A nanobody against PTS glucose transporter subunit IIA from Enterococcus

Target sequence: MFGFNRKRETIYMPVDGNVIELKEVSDPVFAQKMMGDGFAIIPTNDPVYSPVNGNVVSIFPTKHAIILKTTNGVDVLIHIGIDTVTLEGEGFDSRIKEGQNVTIGDCLTLVDREYLKMKGKNDTIIIVFPEHDGDIQVEKTGKYPQGEIIGSIK

Starting nanobody sequence: QVQLVESGGGLVQAGGSLRLSCAASGSISRVYVMGWYRQAPGKQRELVAAINNKGITAYADSVKGRFTISRDNAKNTVYLQMNSLKPGDTAVYYCNLAQILRGRWYEYWGQGTQVTVSS

This is the structural model for those sequences.
């Protein structure tokens, strides 16, 4: 067998902000990896871009969450804010359609963070990989601009 | 297409015990989290305990060591055993299920059951 560096998939920063570990998220369901391994971002701006290459599987009716499937078939849940389902879609301006192909430069949604703040909602972006048995390797925490390489799916 | 039916609430003296049940019916994925939230008057709803499809559990700090969440796979039912109850545990307790089914996220809530702990 040829020893190959089989396709690892790169994770890109989806928004300007601070990368934090899941354990620092205030919602224990995410913090304790009950929905899978991943990371979170405290954003500093409103546009959220795809962190991976793949396609849009679903956009929640309330628009606060998106499921992507990577080119290698890995499901990605992008959950914006905590308890933001109760906003019933207000504050989210979706820029994608289900079935659409996406790349790392494609805007998924505009999040009105001022509106979320006015409604008392946390705007932390949570990115997890449900059903993925491998490791999600986040290189380091800290401040990064959109488009920066921040980790990989192994 | 999931229904959640809660039972087991009521009035109990401090130091007592109650067991809440939540039976889930409908199209339930192999990837889910079920659990309990509570809301006291004038307070925000808060997580109490949760369990996922792999049996991993999470608890609020205020209930660790006193409450135990468990699951009966055959009945699609989760239980919350609440021991050493305190007046501060008084709240409406809501069952919650979140799941990914066929690539889509769904979230469901029960109607709530009152737990009242008298001093």
């Amino acid at each position: 067998m040829f020893g190959f560096n089989r396709k690892r998939e790169t994770i890109y920063m989806p928004v300007d902000g601070n990368v934090i570990e899941l354990k620092e998220v205030s919602d224990p369901v995410f913090a304790q990896k009950m929905m899978g391994d991943g990371f979170a971002i405290i954003p500093t701006n409103d546009p959220v871009y795809s962190p991976v290459n793949g396609n849009v599987v679903s956009i929640f009716p309330t628009k606060h969450a998106i499921i992507l499937k990577t080119t290698n078939g890995v499901d990605v849940l992008i959950h914006i804010g905590i308890d933001t389902v109760t906003l019933e879609g207000e504050g989210f301006d979706s820029r994608i359609k289900e079935g659409q192909n996406v790349t790392i430069g494609d805007c998924l949604t505009l999040v009105d963070r001022e509106y979320l703040k006015m409604k008392g909602k946390n705007d932390t972006i949570i990115i997890v990989f449900p059903e993925h048995d491998g490791d999600i390797q986040v290189e380091k925490t800290g401040k990064y601009p959109q488009g920066e390489i921040i980790g990989s799916i192994k | 297409q999931v229904q959640l039916v809660e039972s087991g609430g009521g009035l109990v003296q401090a130091g007592g015990s109650l067991r809440l049940s939540c039976a889930a019916s409908g199209s339930i994925s192999r990837v889910y989290v079920m659990g309990w939230y509570r809301q006291a008057p004038g307070k925000q709803r808060e997580l109490v305990a949760a369990i996922n499809n792999k049996g991993i559990t999470a608890y609020a700090d205020s209930v660790k060591g006193r409450f135990t969440i468990s699951r009966d796979n055959a009945k699609n039912t989760v239980y919350l055993q609440m021991n050493s109850l305190k007046p501060g545990d008084t709240a409406v307790y809501y069952c919650n299920l979140a799941q990914i089914l066929r690539g889509r996220w769904y979230e469901y809530w029960g109607q709530g059951t009152q737990v009242t702990v008298s001093s």

The site on the target combines a hydrophobic stretch (Pro28, Val29, Met34 and Met35) with a nonpolar patch around Phe60, Ile67 and Leu77, bordered by charged residues. The nanobody's CDR1 and CDR2 loops meet the first, and CDR3 reaches across the second. Residues are numbered sequentially along each chain, without an antibody numbering scheme, and every mutation is in the binder. All structures and binding outcomes here are computed, not measured.

The first candidate combines I56N and G103I. Binder Ile56 grazes target Met34, while Gly103 lies lightly against target Val57, Ser58 and Ile67. According to the structural model, the pair greatly decreases binding. No reliable pose emerges, so the loss cannot be traced to either mutation, and the starting design remains the running best.

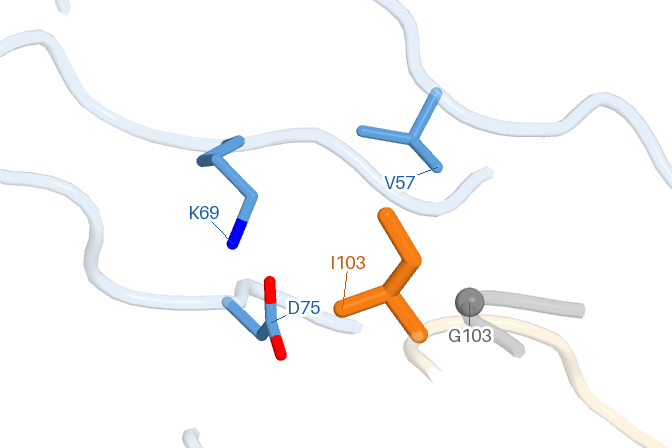
G103I with target Val57, Lys69 and Asp75; in close-ups, the old side chain is gray, the new one orange and the target's residues blue. The close-ups each come from a single predicted structure, whose polar contacts are dashed; the text goes by what most predictions agree on, which may be fewer bonds.

The next candidate changes the same lightly engaged glycine alone, with G103R. Under this mutation, predicted binding is worse. Arg103 rests on target Val57, hydrogen-bonds through backbone to Ser58 and forms a salt bridge with Asp75, but it also brings positive charge close to target Lys69. That repulsion may outweigh the new contacts, and the glycine stays.

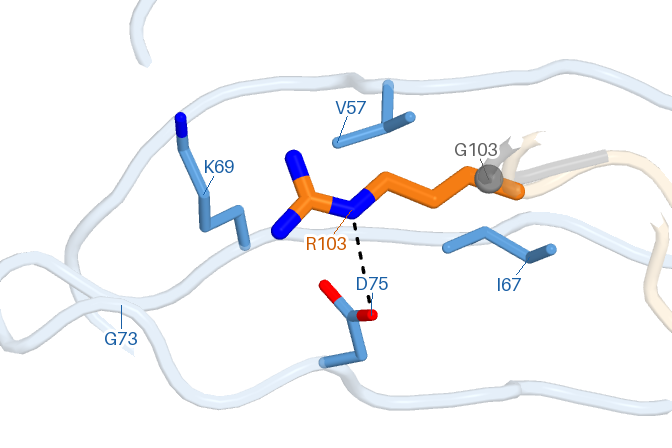
G103R with target Val57, Ile67, Lys69 and Asp75.

I51R and W105S come next. Binder Ile51 only brushes target Met34, whereas Trp105 covers target Met35, Phe60 and Leu77. Placed in the running best, the pair shifts predicted binding unfavorably and is dropped. The model finds no dependable arrangement. Losing a large ring from a nonpolar patch is a plausible cost, though the new arginine could also be responsible.

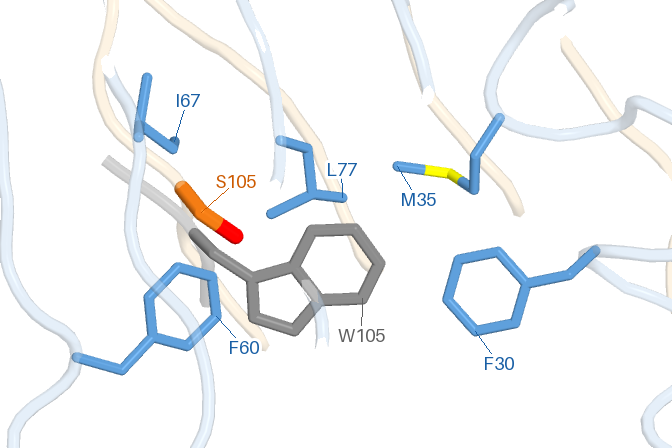
W105S with target Met35, Phe60, Ile67 and Leu77.

Another candidate pairs A58L with R104L. Binder Ala58 sits against target Pro28, and Arg104 forms a salt bridge with target Glu98. The computed verdict is that the pair destabilizes binding, so it is set aside. Leucine cannot keep the salt bridge and needs more room than alanine, but with the pose uncertain, neither explanation is established.

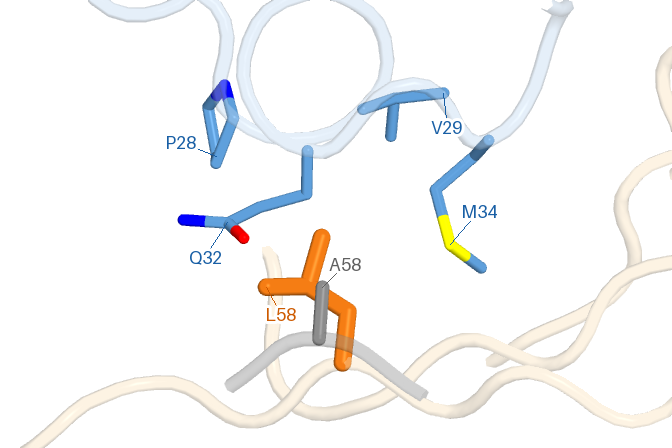
A58L with target Pro28, Val29, Gln32 and Met34.

N52D and I100G are then tried together. Binder Asn52 leans on target Met34 and hydrogen-bonds to its backbone, while Ile100 contacts target Met35, Ile67 and Pro130. With these mutations, predicted binding suffers badly, and neither is kept. No trustworthy pose remains to inspect. Aspartate lacks asparagine's hydrogen-bond donor and glycine offers no hydrophobic side chain, so either could contribute.

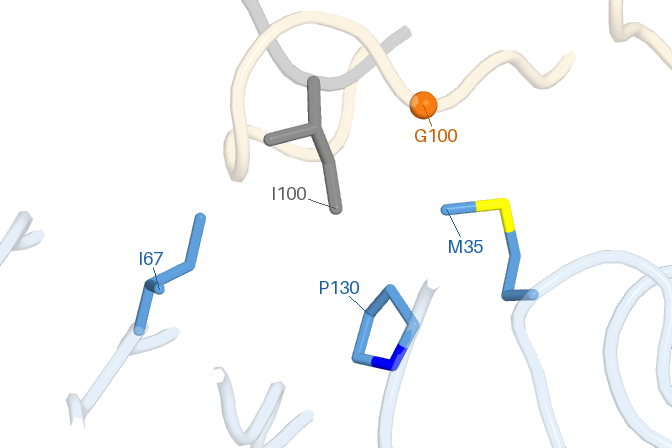
I100G with target Met35, Ile67 and Pro130.

The following candidate carries I100V and G103S. Binder Ile100 again starts among target Met35, Ile67 and Pro130, with Gly103 skimming Val57, Ser58 and Ile67. According to the model, the pair increases binding, and it becomes the running best. Val100 gives up target Met35 but keeps Ile67 and Pro130, and Ser103 hydrogen-bonds to target Lys69 and Asp75. Binder Trp105 also gains target Ala65, and binder Glu107 gains Phe60. A neutral hydroxyl can both donate and accept hydrogen bonds, which should suit neighbors of opposite charge, although the credit belongs to the pair.

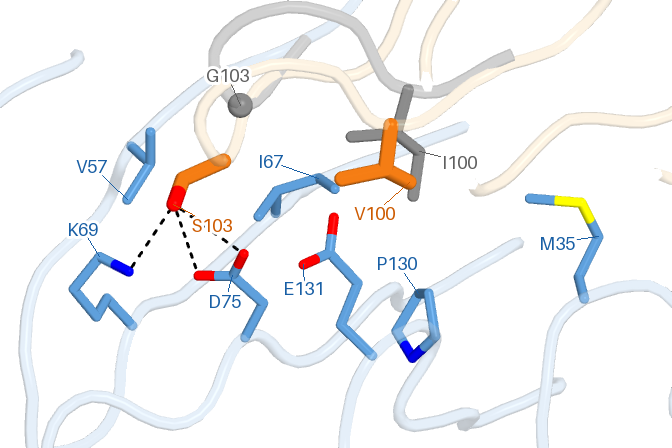
I100V and G103S with target Met35, Ile67, Lys69, Asp75 and Pro130.

V100A and S103N alter the same positions, replacing the valine against target Ile67 and Pro130 and the serine bonded to Lys69 and Asp75. Under these mutations, predicted binding is much worse, and both are discarded. The complex cannot be placed with confidence. Alanine may be too short for its hydrophobic partners, or asparagine poorly shaped for its polar ones.

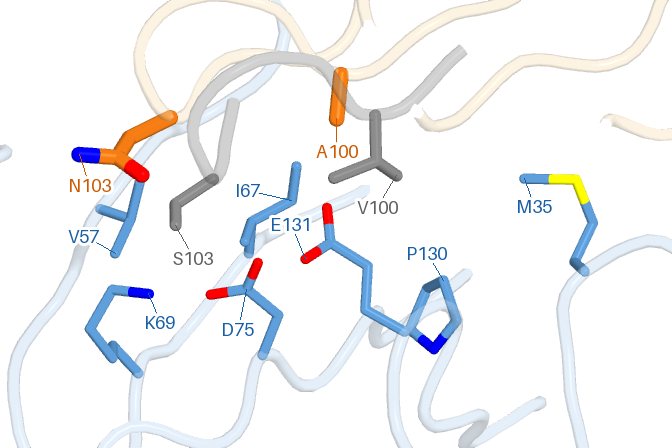
V100A and S103N with target Ile67, Lys69, Asp75 and Pro130.

W105Y changes the tryptophan that now spans target Met35, Phe60, Ala65, Ile67 and Leu77. When placed in the running best, it shifts predicted binding strongly for the better and is carried forward. Tyr105 lets go of target Met35 and retains the other partners. The contacts alone do not explain so large a gain, but the smaller aromatic ring may settle more comfortably into this patch.

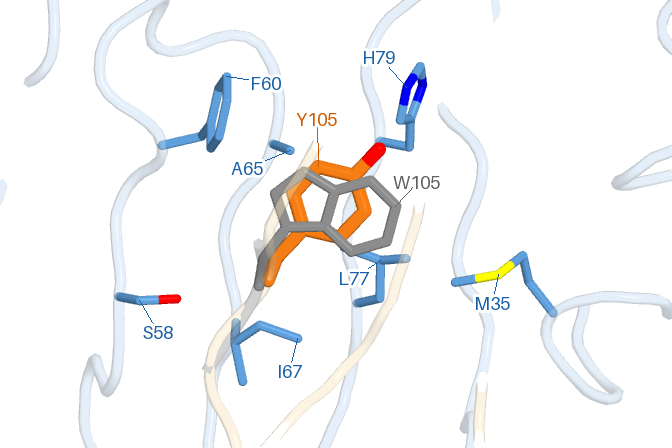
W105Y with target Met35, Phe60, Ala65, Ile67 and Leu77.

The next candidate combines Y59D and S103N. Binder Tyr59 has only a glancing contact with target Pro28, and Ser103 links target Lys69 and Asp75. The pair is computed to be strongly destabilizing for binding and is rejected. Asp59 stays marginal to target Pro28, while Asn103 contacts and hydrogen-bonds to Asp75 but loses Lys69. Both candidates containing Asn103 fare poorly, which suggests that serine fits better, though each includes another mutation.

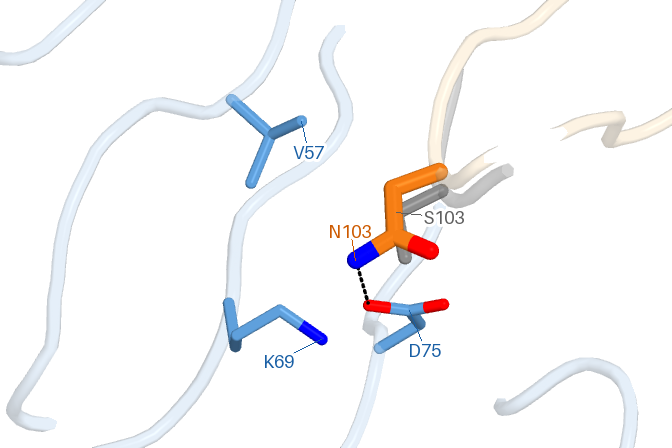
S103N with target Val57, Lys69 and Asp75.

V33L and A58V enlarge binder Val33, which lies among target Val29, Met34 and Met35, and binder Ala58, beside target Pro28. Here predicted binding suffers greatly, and the running best stands. Leu33 loses target Val29, while Val58 adds Gln32 and Met34. Framework contacts also vanish: binder Gln44 loses its hydrogen bond to target Lys121, Arg45 its salt bridge with target Asp83, and Leu47 its contact with target Pro28. The added bulk may keep the nanobody from seating fully.

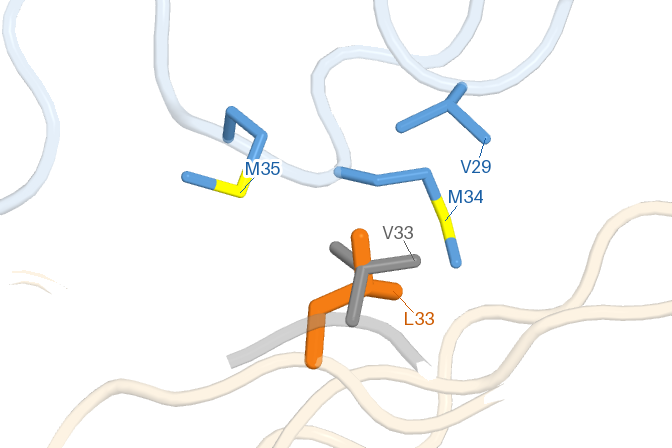
V33L with target Val29, Met34 and Met35.

R104P replaces an arginine that now hydrogen-bonds to the backbone of target Val57, lies along Ser58 and pairs with Glu98. According to the structural model, it sharply decreases binding, so arginine stays. Pro104 merely grazes target Pro61, and the pose shifts. Binder Val100, Leu101 and Tyr106 pick up target Met35, Ile67 and Phe60, respectively, but the Gln44 and Arg45 links break, as does the bond from Ser103 to target Lys69. Proline removes the charge and constrains the backbone, probably reshaping CDR3.

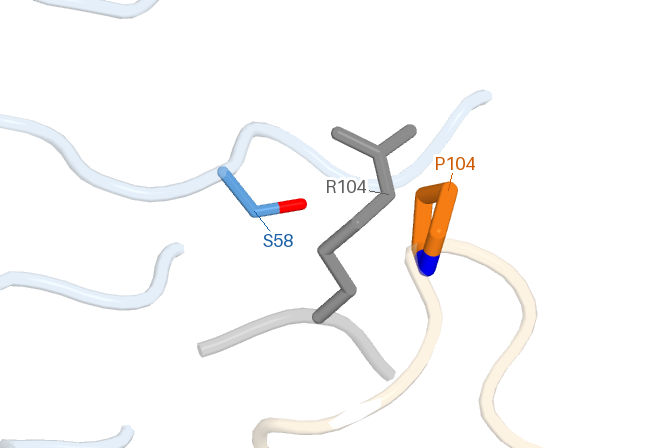
R104P with target Ser58, the old binder laid onto the new pose.

V33L is next paired with A58L, again replacing the valine among target Val29, Met34 and Met35 and the alanine beside Pro28. Under this combination, predicted binding is far worse, and it is not adopted. Leu33 loses target Val29, while Leu58 touches Pro28, Val29 and Met34. The framework contacts of binder Gln44, Arg45 and Leu47 disappear once more. Crowding seems likely, but whether it comes from position 33, position 58 or both is unresolved.

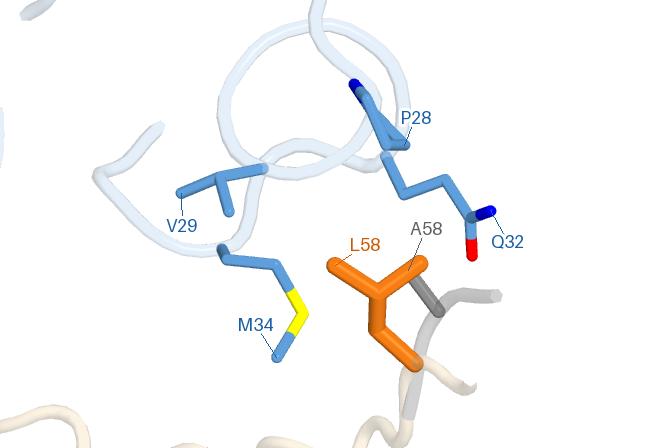
A58L with target Pro28, Val29, Gln32 and Met34.

Y105I replaces the ring lying over target Phe60, Ala65, Ile67 and Leu77. Introduced into the running best, it shifts predicted binding very unfavorably, and tyrosine is retained. Ile105 keeps target Phe60, Ile67 and Leu77 but misses Ala65. Binder Val100 loses target Ile67, and the Gln44 and Arg45 links are lost too. Hydrophobicity alone appears insufficient: the patch seems to prefer a flat ring, with tyrosine fitting better than tryptophan.

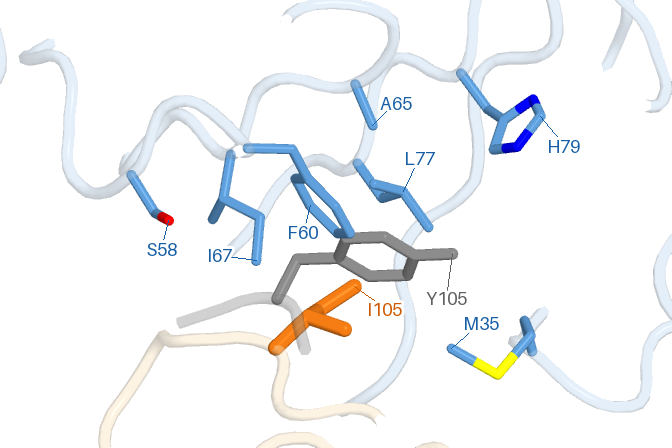
Y105I with target Phe60, Ala65, Ile67 and Leu77.

Another candidate brings together T57I and A98V. Binder Thr57 brushes target Gln32 and Met34, and binder Ala98 scarcely reaches target Met35. The computed verdict is that the pair stabilizes binding, making it the running best. Binder Ile57 remains peripheral, whereas Val98 now fits against target Met35. Filling a small gap beside the methionine is a reasonable explanation, although neither mutation is tested alone.

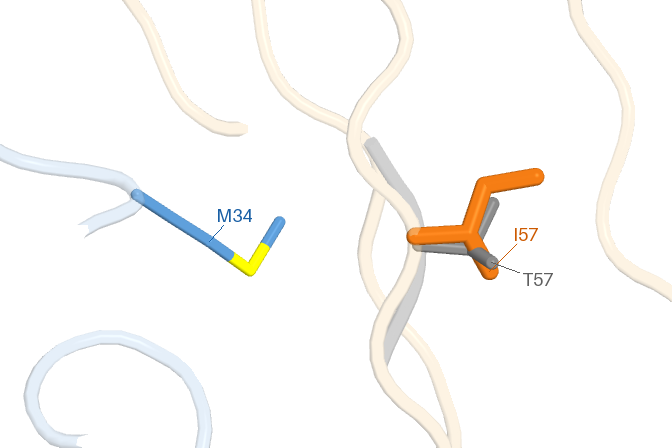
T57I with target Met34.

V100I and Y106L follow. Binder Val100 rests against target Ile67 and Pro130, and Tyr106 lightly touches target Phe60. With this pair, predicted binding is essentially unaffected, so the running best is kept. Ile100 regains target Met35, Leu106 remains marginal, and binder Tyr105 adds target His79. Position 100 seems to accept either branched residue, unless the mutations offset each other.

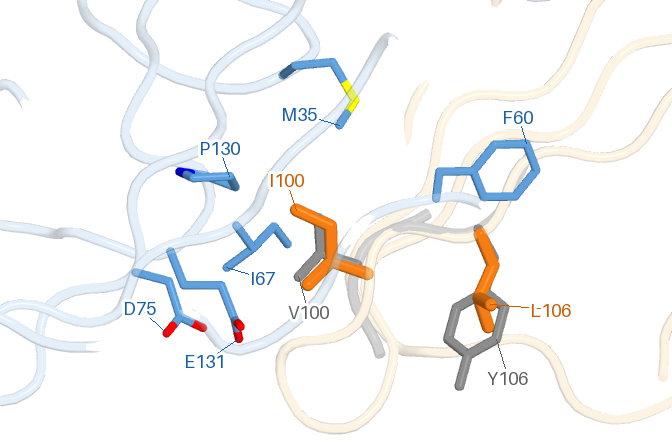
V100I and Y106L with target Met35, Phe60, Ile67 and Pro130.

The best design overall carries T57I, A98V, I100V, G103S and W105Y. Its interface is modelled with confidence, and it is predicted to bind far better than the starting design.

Final nanobody sequence: QVQLVESGGGLVQAGGSLRLSCAASGSISRVYVMGWYRQAPGKQRELVAAINNKGIIAYADSVKGRFTISRDNAKNTVYLQMNSLKPGDTAVYYCNLVQVLRSRYYEYWGQGTQVTVSS

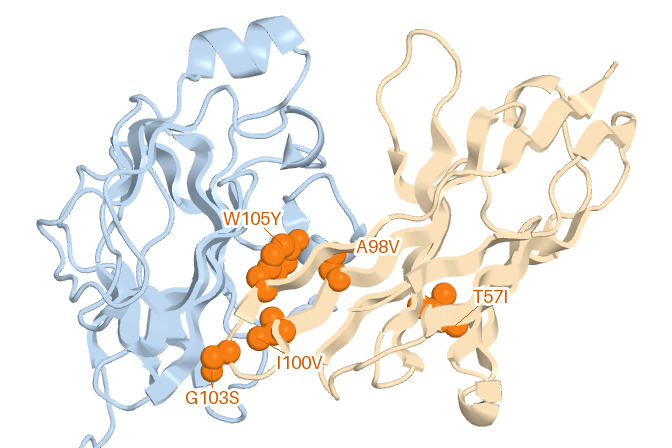
The final complex, with the target pale blue, the binder pale orange and side chains that differ from the start shown as orange spheres.

For this target, the predictions favor a CDR3 with tyrosine at 105 over the target's Phe60 patch, valine or isoleucine at 100 against target Ile67 and Pro130, and a small, neutral serine at 103 between target Lys69 and Asp75. They also favor arginine at 104, facing target Glu98. Along the target's methionine stretch, the preferred binder keeps compact Val33 and Ala58 and the hydrogen-bonding Asn52, and gains Val98 together with Ile57. Binder Gln44, Arg45 and Leu47 extend the interface through the framework, and several poorly faring candidates lose some or all of these contacts.

The predictions argue against positive charge at 103, proline at 104, a nonaromatic residue at 105 and enlarging 33 and 58 together. Less certainly, since other mutations accompany them, they discourage asparagine or isoleucine at 103 and shrinking 100 to alanine or glycine. A new local contact appears worthwhile only when its charge suits its neighbors and the rest of the interface stays seated.